Side-chain swaps in a minibinder against a bacterial universal stress protein

The starting design was a 63-residue minibinder, modelled with its third strand paired along a strand of the target, a bacterial universal stress protein, and its helix resting on a neighbouring hydrophobic patch. All structures and binding outcomes described here were computed, and none was measured.

Target sequence: MHDVRHILVPVDLQQHTERLVEFALRIADKLGAQVTIAHVVEEVEYRSDYDSASFEEFEARIRAEAERKMAAVLKQCPRSSPQCTGTLLFGRAADCIVAFARDNAVDMIIMATHGAKGIEKILLGSVADRVLKRAHCPTLVFNPYRGEQGYQVTLNPENSR

Starting binder sequence: MIDRIEIKIEKYKDDDGRDIKKAYIYIYLDDGKDRYVAFAQTYDDDFNEEYVKELVDFFIKIL

In silico complex, binder last:
Amino acid sequence: MHDVRHILVPVDLQQHTERLVEFALRIADKLGAQVTIAHVVEEVEYRSDYDSASFEEFEARIRAEAERKMAAVLKQCPRSSPQCTGTLLFGRAADCIVAFARDNAVDMIIMATHGAKGIEKILLGSVADRVLKRAHCPTLVFNPYRGEQGYQVTLNPENSR
Amino acid sequence: MIDRIEIKIEKYKDDDGRDIKKAYIYIYLDDGKDRYVAFAQTYDDDFNEEYVKELVDFFIKIL
């Protein structure tokens, strides 16, 4: 296994981001790895329906909100850690994540899913699935509900027969 | 504590048409409440038993 020196943590800045980042920071501490927390601001599909002035104002608000949320997330980074950073990317989520990982020598990606369902089934978001198919490095999918208050996912298919 | 580990191997093509094998590593916990799901992929010609063992050992170590 190659030394893991740089971990990329793609986040959607939603309610589970804090748990994903906490998990990733624990892994990074064990490995002595630096962490980049990344969020992709995706383009709006409604450009043809807006005039250009309204569209620019709408995009500016989206970017400002993402910047504010990223700043809040970065408060989880240890002050003494020299290598926990955040970045915003702009474009299609999976494309940006794969390109960033390649261009910045990322050794591991840690992403969240909405949850694992059943013993034999993995529920992936479309972004996570595309990243897994294209990334040059290992990817760990974290269940944000894992822990004492996490949900139990158990298929008991043989007993339901 | 880890109860068991299950490995599923799938083959597919990436966006560039290259053959890829993907290992899904399911790490089941003995508390019965949850599991980790780890994914790793490599090109078909790099996929072997030793690589899979290294991945499993790595994920056990960090989880």
């Amino acid at each position: 296994m190659h030394d893991v020196r740089h971990i990329l943590v793609p986040v959607d800045l939603q309610q589970h981001t804090e748990r994903l980042v906490e998990f990733a920071l624990r892994i990074a501490d064990k490995l002595g790895a630096q962490v980049t927390i990344a969020h992709v601001v995706e383009e709006v599909e409604y450009r043809s329906d807006y005039d250009s002035a309204s569209f620019e104002e709408f995009e500016a608000r989206i970017r400002a909100e993402a910047e504010r949320k990223m700043a809040a997330v970065l408060k989880q980074c240890p002050r003494s850690s020299p290598q926990c950073t955040g970045t915003l990317l702009f474009g299609r989520a999976a494309d940006c994540i794969v390109a960033f990982a390649r261009d910045n020598a990322v050794d591991m990606i840690i992403m969240a899913t909405h949850g694992a369902k059943g013993i034999e089934k993995i529920l992936l978001g479309s972004v996570a699935d595309r990243v897994l198919k294209r990334a040059h490095c290992p990817t760990l999918v974290f269940n944000p509900y894992r822990g004492e208050q996490g949900y139990q996912v158990t298929l008991n298919p043989e007993n339901s027969r | 504590m880890i109860d068991r580990i299950e490995i599923k191997i799938e083959k597919y093509k990436d966006d560039d048409g290259r053959d890829i094998k993907k290992a899904y590593i399911y790490i089941y916990l003995d508390d019965g409440k949850d599991r980790y799901v780890a994914f790793a992929q490599t090109y078909d010609d790099d996929f072997n038993e030793e690589y899979v063992k290294e991945l499993v050992d790595f994920f056990i170590k960090i989880l």

Binder Val37 and Phe39 formed backbone hydrogen bonds with target Val141 and Thr139, respectively. On the binder helix, Phe58 lay against target Met1, Val4, Leu31 and Met108, while the binder's last two residues, Ile62 and Leu63, met the target helix bearing Phe23, Ile27 and Leu31. Each candidate was built from the running best and compared with it. Swaps always refer to binder positions.

1. E54Y+I62S was predicted to be severely damaging. Binder Glu54 had hydrogen-bonded to the backbone of target Met1, and binder Ile62 had covered target Ile27 and Leu31. The candidate could not be placed reliably, so its contacts were unknown. A small, polar serine would probably cover this hydrophobic surface poorly, although the effects of the two swaps could not be separated.

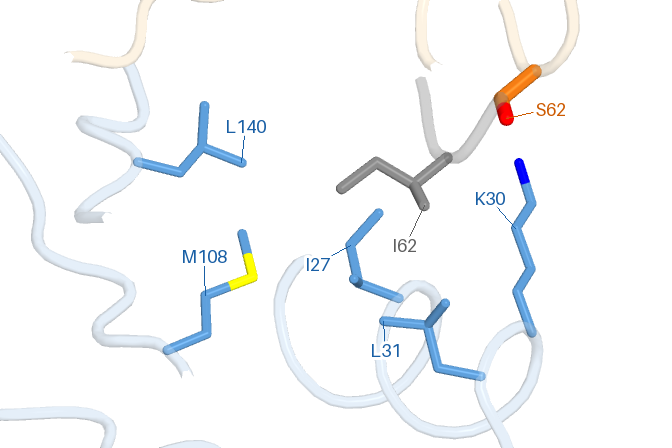
The I62S swap, overlaid on the earlier pose, with the old side chain in gray, the new one in orange and target Ile27, Lys30, Leu31, Met108 and Leu140 in blue. Dashes in these pictures mark polar contacts in a single prediction; some don't hold up in repeat predictions, and the text doesn't count them.

2. A40S+L63N was far inferior by the score, and the starting design remained the running best. Binder Leu63 had rested on target Phe23, whereas binder Ala40 had only grazed target Pro138 and Thr139. Again, no trustworthy arrangement emerged. Both swaps made a nonpolar side chain polar, and asparagine was plausibly a poor replacement for leucine against an aromatic ring.

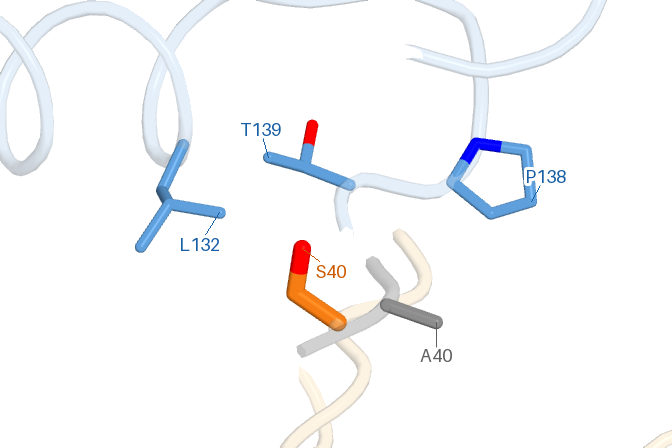
The A40S swap, overlaid on the earlier pose, beside target Leu132, Pro138 and Thr139.

3. K33Y+F39S was predicted to be strongly advantageous and became the running best. Like the phenylalanine before it, binder Ser39 contacted target Leu132 and paired with target Thr139, but it added a hydrogen bond to the Leu132 backbone. The binder shifted, bringing its Tyr24 against target Leu132 and Lys133 and its Val37 against Leu132. In a binder loop, position 33 merely exchanged glancing contacts near target Tyr151 for others with target Glu120 and Arg146. The contacts suggested that the small serine allowed a closer fit, although neither swap was tested alone.

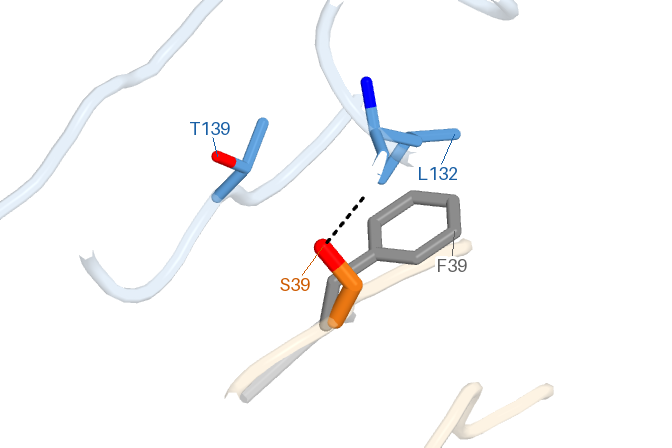
The F39S swap beside target Leu132 and Thr139, with the old binder superposed on the new pose.

4. K22F+E54P gave a much lower predicted affinity. From the binder's second strand, Lys22 had hydrogen-bonded to the backbone of target Leu132 and Ala135, at the end of a helix. Phenylalanine lay against target Leu132 and Lys133 but had no donor to replace those bonds. Binder Pro54 lost the hydrogen bond to target Met1 and may also have strained the binder helix. Either change could have contributed.

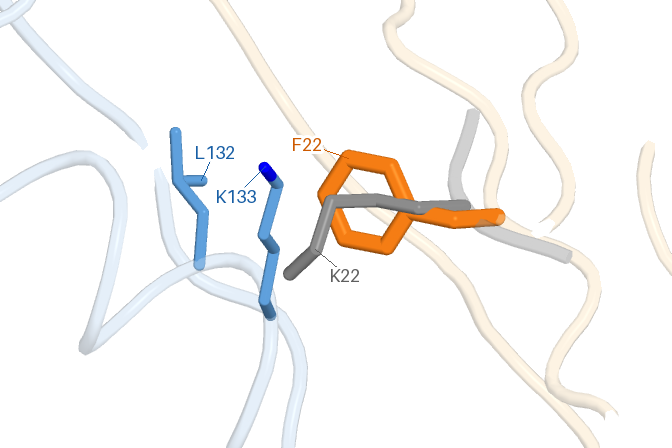
The K22F swap beside target Leu132 and Lys133, with the old binder superposed on the new pose.

5. Y33K+L55A was markedly inferior by the score. Binder Leu55 had rested on target Met1, which the shorter alanine hardly reached, and binder position 33 lost its faint contacts. As the binder moved, its Lys22 also gave up its hydrogen bonds to target Leu132 and Ala135. Reduced packing under the helix may thus have unsettled another part of the interface.

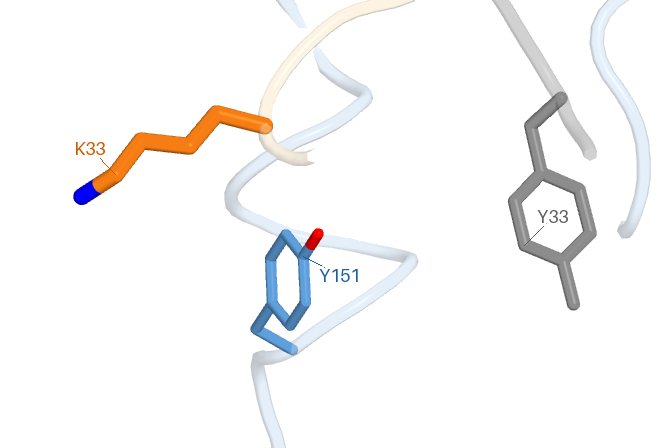
The Y33K swap near target Tyr151, with the old binder superposed on the new pose.

6. Y33K+Q41N was predicted to be tolerated, with essentially no change, and the running best was retained. Binder Lys33 only brushed target Lys121 and Ile122. On the binder's third strand, position 41 traded packing against target His136 for a hydrogen bond to the backbone of target Ala135. Unless the swaps offset each other, tyrosine at position 33 mattered little, which pointed to F39S in candidate 3 and L55A in candidate 5 as the influential changes.

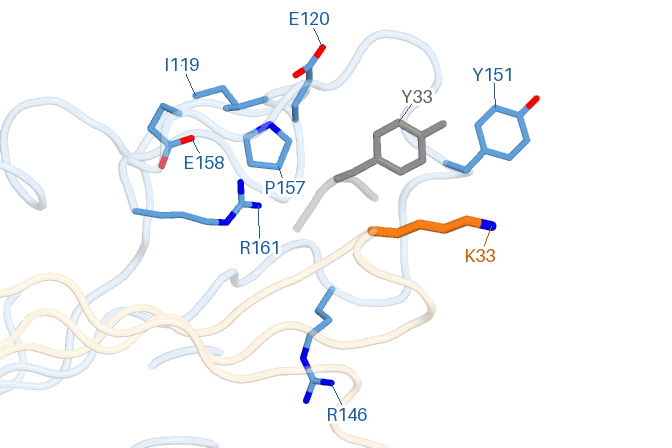
The Y33K swap with surrounding target residues, including Ile119, Glu120, Arg146 and Tyr151.

7. Y12M+D57K gave a higher predicted affinity and was carried forward as the running best. Neither position had been in stable contact with the target in the preceding running best. Afterwards, Met12 on the binder's first strand just reached target Lys133, and Lys57 on its helix remained out of contact. The binder settled differently, gaining a salt bridge from its Asp15 to target Arg102, while its Val37 and Phe59 left target Leu132 and Met108, respectively. The swapped residues' own contacts did not explain the gain, which may have been indirect.

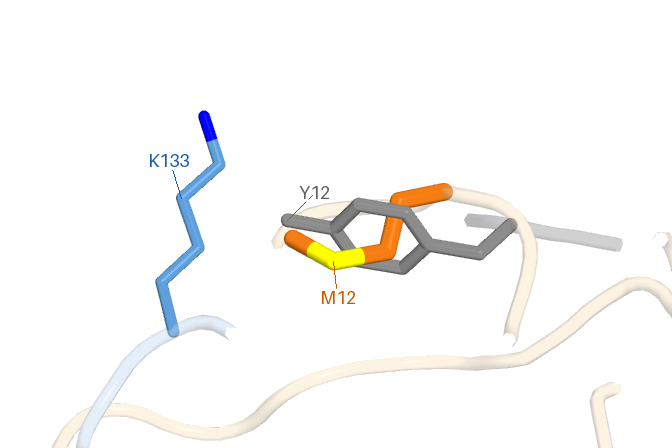
The Y12M swap beside target Lys133.

8. V37L+A40I was predicted to be highly damaging. Binder Leu37 kept the backbone pairing with target Val141, but its side chain met target Leu132, whereas valine had met target Ile122. Binder Ile40 contacted target Pro138, as alanine had. Packing was lost between binder Ala38 and target Leu140 and between binder Ile62 and target Met108, suggesting that extra bulk on the paired strand disturbed the surrounding fit.

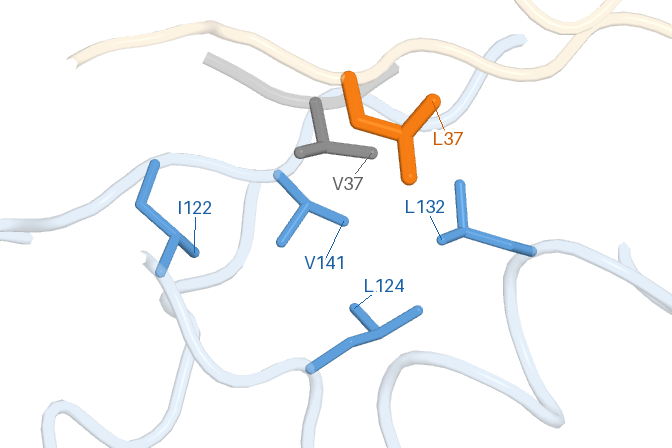
The V37L swap among target Ile122, Leu124, Leu132 and Val141.

9. For V37L+Y51E, predicted affinity was far lower. Binder position 37 again switched from target Ile122 to Leu132, while position 51 on the binder helix made no lasting contact as either residue. Binder Ser39 and Ala40 lost their packing against target Leu132 and Pro138, and binder Asp15 exchanged target Arg102 for Arg134. The repeated decline implicated V37L, perhaps because the shorter, beta-branched valine better suited this strand.

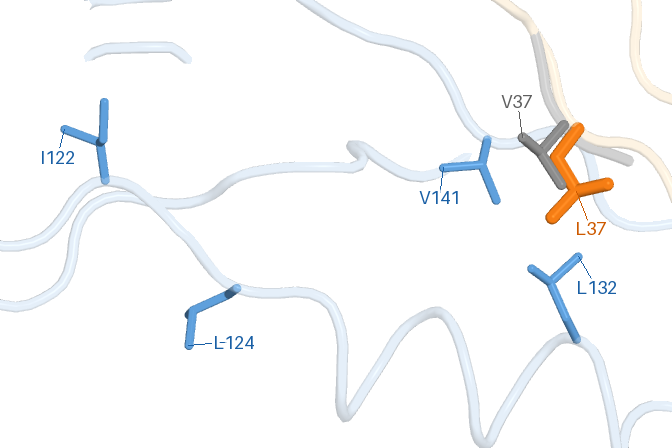
The V37L swap in this candidate, shown with target Ile122, Leu124, Leu132 and Val141.

10. E6R+A40I was greatly inferior by the score. Position 6 on the binder's first strand had no stable target contact before or after. Despite its larger size, binder Ile40 lost the contact that alanine had made with target Pro138, and binder Leu55 and Ile62 parted from target Met1 and Met108. Isoleucine may have been too bulky to sit there without displacing the binder.

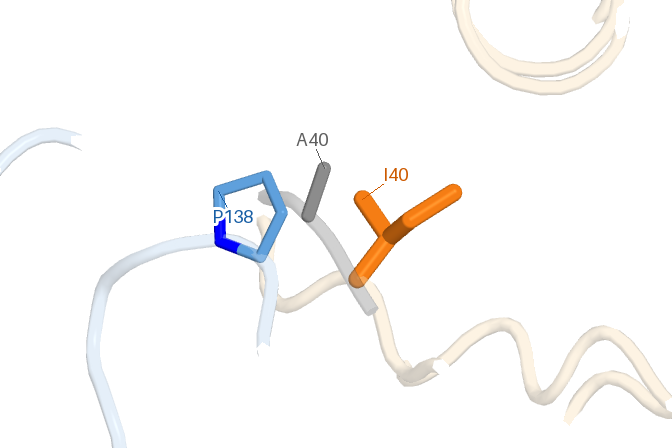
The A40I swap beside target Pro138.

11. F59M+L63F lowered predicted affinity sharply. On the binder helix, Phe59 had been seated against target Leu140, which methionine only skimmed. Binder Phe63 still met target Phe23, as leucine had. The binder shifted, and its Lys22 lost hydrogen bonds to target Leu132 and Lys133. Both replacements were hydrophobic, so side-chain shape appeared to matter in this region as well.

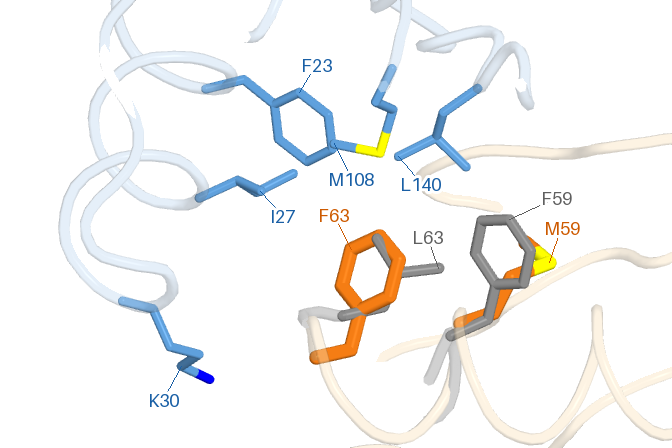
The F59M and L63F swaps with target Phe23, Ile27, Lys30, Met108 and Leu140.

12. K8H+S39W was predicted to be very damaging. Position 8 on the binder's first strand made no consistent contact in either form. Binder Trp39 lay against target Pro138, having lost both serine's hydrogen bond to target Leu132 and its backbone pairing with target Thr139. Salt bridges to target Arg102 and Arg146 also disappeared. The large indole ring probably could not be accommodated with this end of the strand paired.

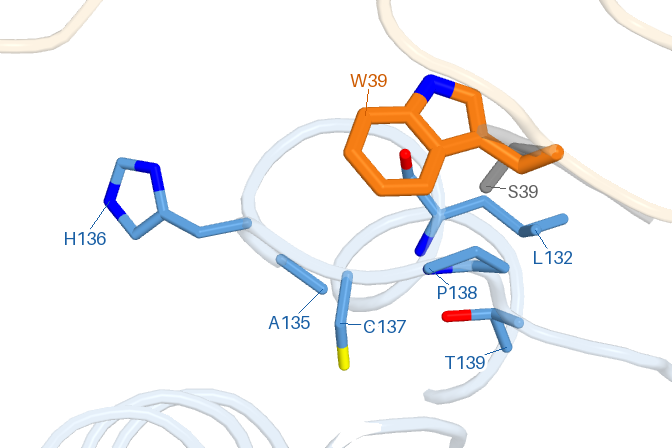
The S39W swap beside target Leu132 and the target segment from Ala135 to Thr139.

13. V37L+Q41N was far inferior to the running best by the score. Binder Leu37 remained paired with target Val141 but contacted target Leu124 and Leu132 in place of Ile122, and binder Ser39 lost its packing against Leu132. Binder Asn41 again exchanged target His136 for a hydrogen bond to Ala135. Because Q41N had been tolerated in candidate 6, and every candidate carrying V37L had declined steeply, leucine was the likelier cause.

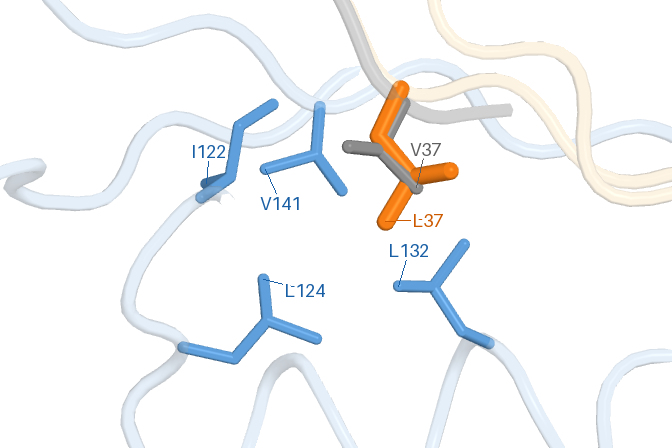
The V37L swap facing target Ile122, Leu124, Leu132 and Val141.

14. With E6H+K22F, predicted affinity was much lower. Binder position 6 still had no regular partner on the target. Binder Lys22 had hydrogen-bonded to the backbone of target Leu132, Lys133 and Ala135, whereas phenylalanine offered only packing against Leu132 and Lys133. Together with candidate 4, this suggested that the carbonyl oxygens at the end of the target helix favored a positively charged donor over a nonpolar ring.

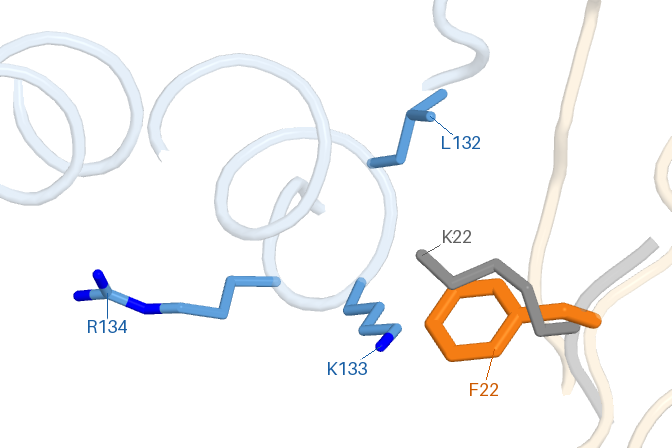
The K22F swap beside target Leu132, Lys133 and Arg134, with the old binder superposed on the new pose.

15. S39I+L55I was predicted to be severely damaging. Binder Ile55 preserved leucine's contact with target Met1. Binder Ile39 lay against target Leu132 and Val141 but lost the hydrogen bonds to target Leu132 and Thr139, and the pairing of binder Val37 with target Val141 also broke. Position 39 was therefore the more probable source, with hydrophobic contact apparently unable to compensate for the lost strand pairing.

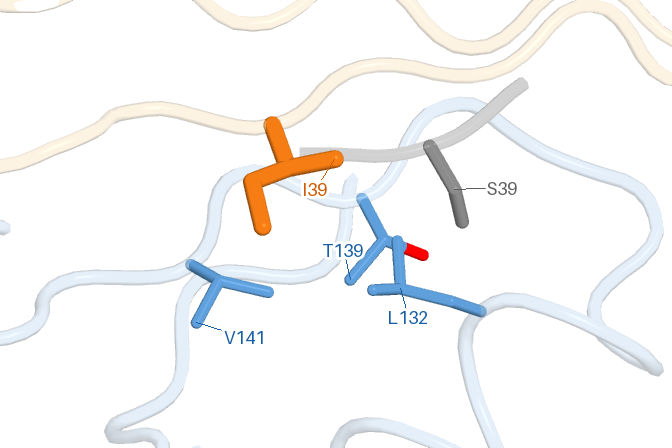
The S39I swap beside target Leu132, Thr139 and Val141, with the old binder superposed on the new pose.

16. K22W+Q41I was inferior by the score, and by a wide margin. Binder Trp22 contacted target Leu132 and Lys133 but, like phenylalanine, reproduced none of lysine's hydrogen bonds. Binder Ile41 lost glutamine's packing against target His136 and scarcely reached target Ala135. The result was consistent with a preference for lysine at position 22, although Q41I may have added to the decline.

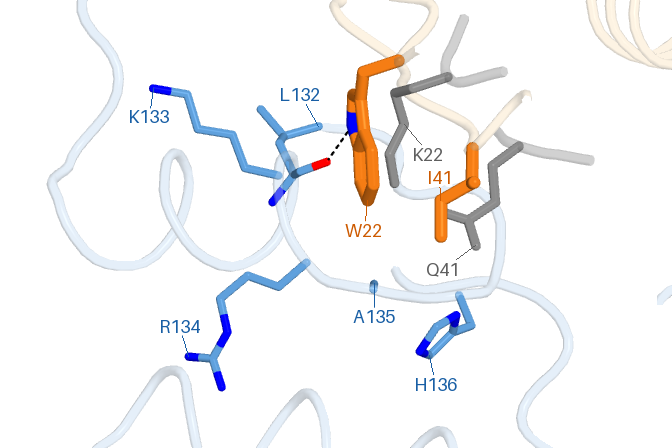
The K22W and Q41I swaps beside the target segment from Leu132 to His136.

The best design overall was candidate 7, which carried Y12M+K33Y+F39S+D57K relative to the start. Its predicted affinity was far higher than that of the starting design, and its interface was modelled with confidence.

Final binder sequence: MIDRIEIKIEKMKDDDGRDIKKAYIYIYLDDGYDRYVASAQTYDDDFNEEYVKELVKFFIKIL

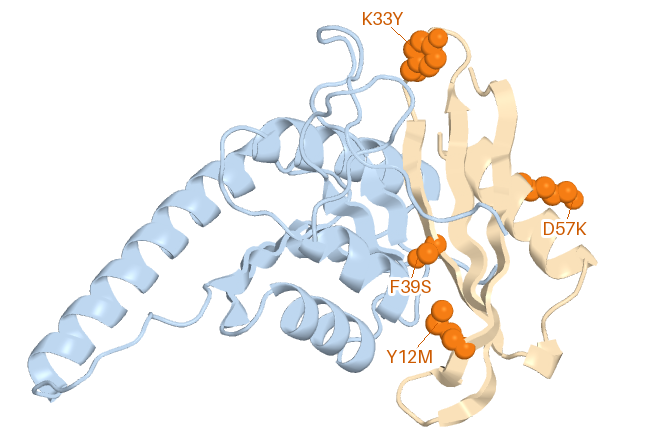
The final complex, with the target in pale blue, the binder in pale orange and the side chains that differ from the start as orange spheres.

The predictions favored a binder strand paired with target Thr139 and Val141 and lined with compact side chains: valine at binder position 37 against target Ile122, alanines at 38 and 40 against target Leu140 and Pro138, and serine at 39 to hydrogen-bond to the backbone of target Leu132. At the adjoining end of the target helix, they favored binder Lys22 as a hydrogen-bond donor, with binder Tyr24 packed alongside. The target's hydrophobic patch was best covered by binder Leu55, Phe58, Phe59, Ile62 and Leu63. At the margins, binder Asp15 formed a salt bridge with target Arg102, and binder Asp31 and Asp34 did so with target Arg146, although these aspartates were never varied.

Since swaps always came in pairs, the preferences at single positions remained inferences. Within that limit, the predictions argued against larger side chains at binder positions 37, 39 and 40, aromatic rings in place of binder Lys22, and smaller or polar replacements on the hydrophobic face of the binder's helix and its terminal residue.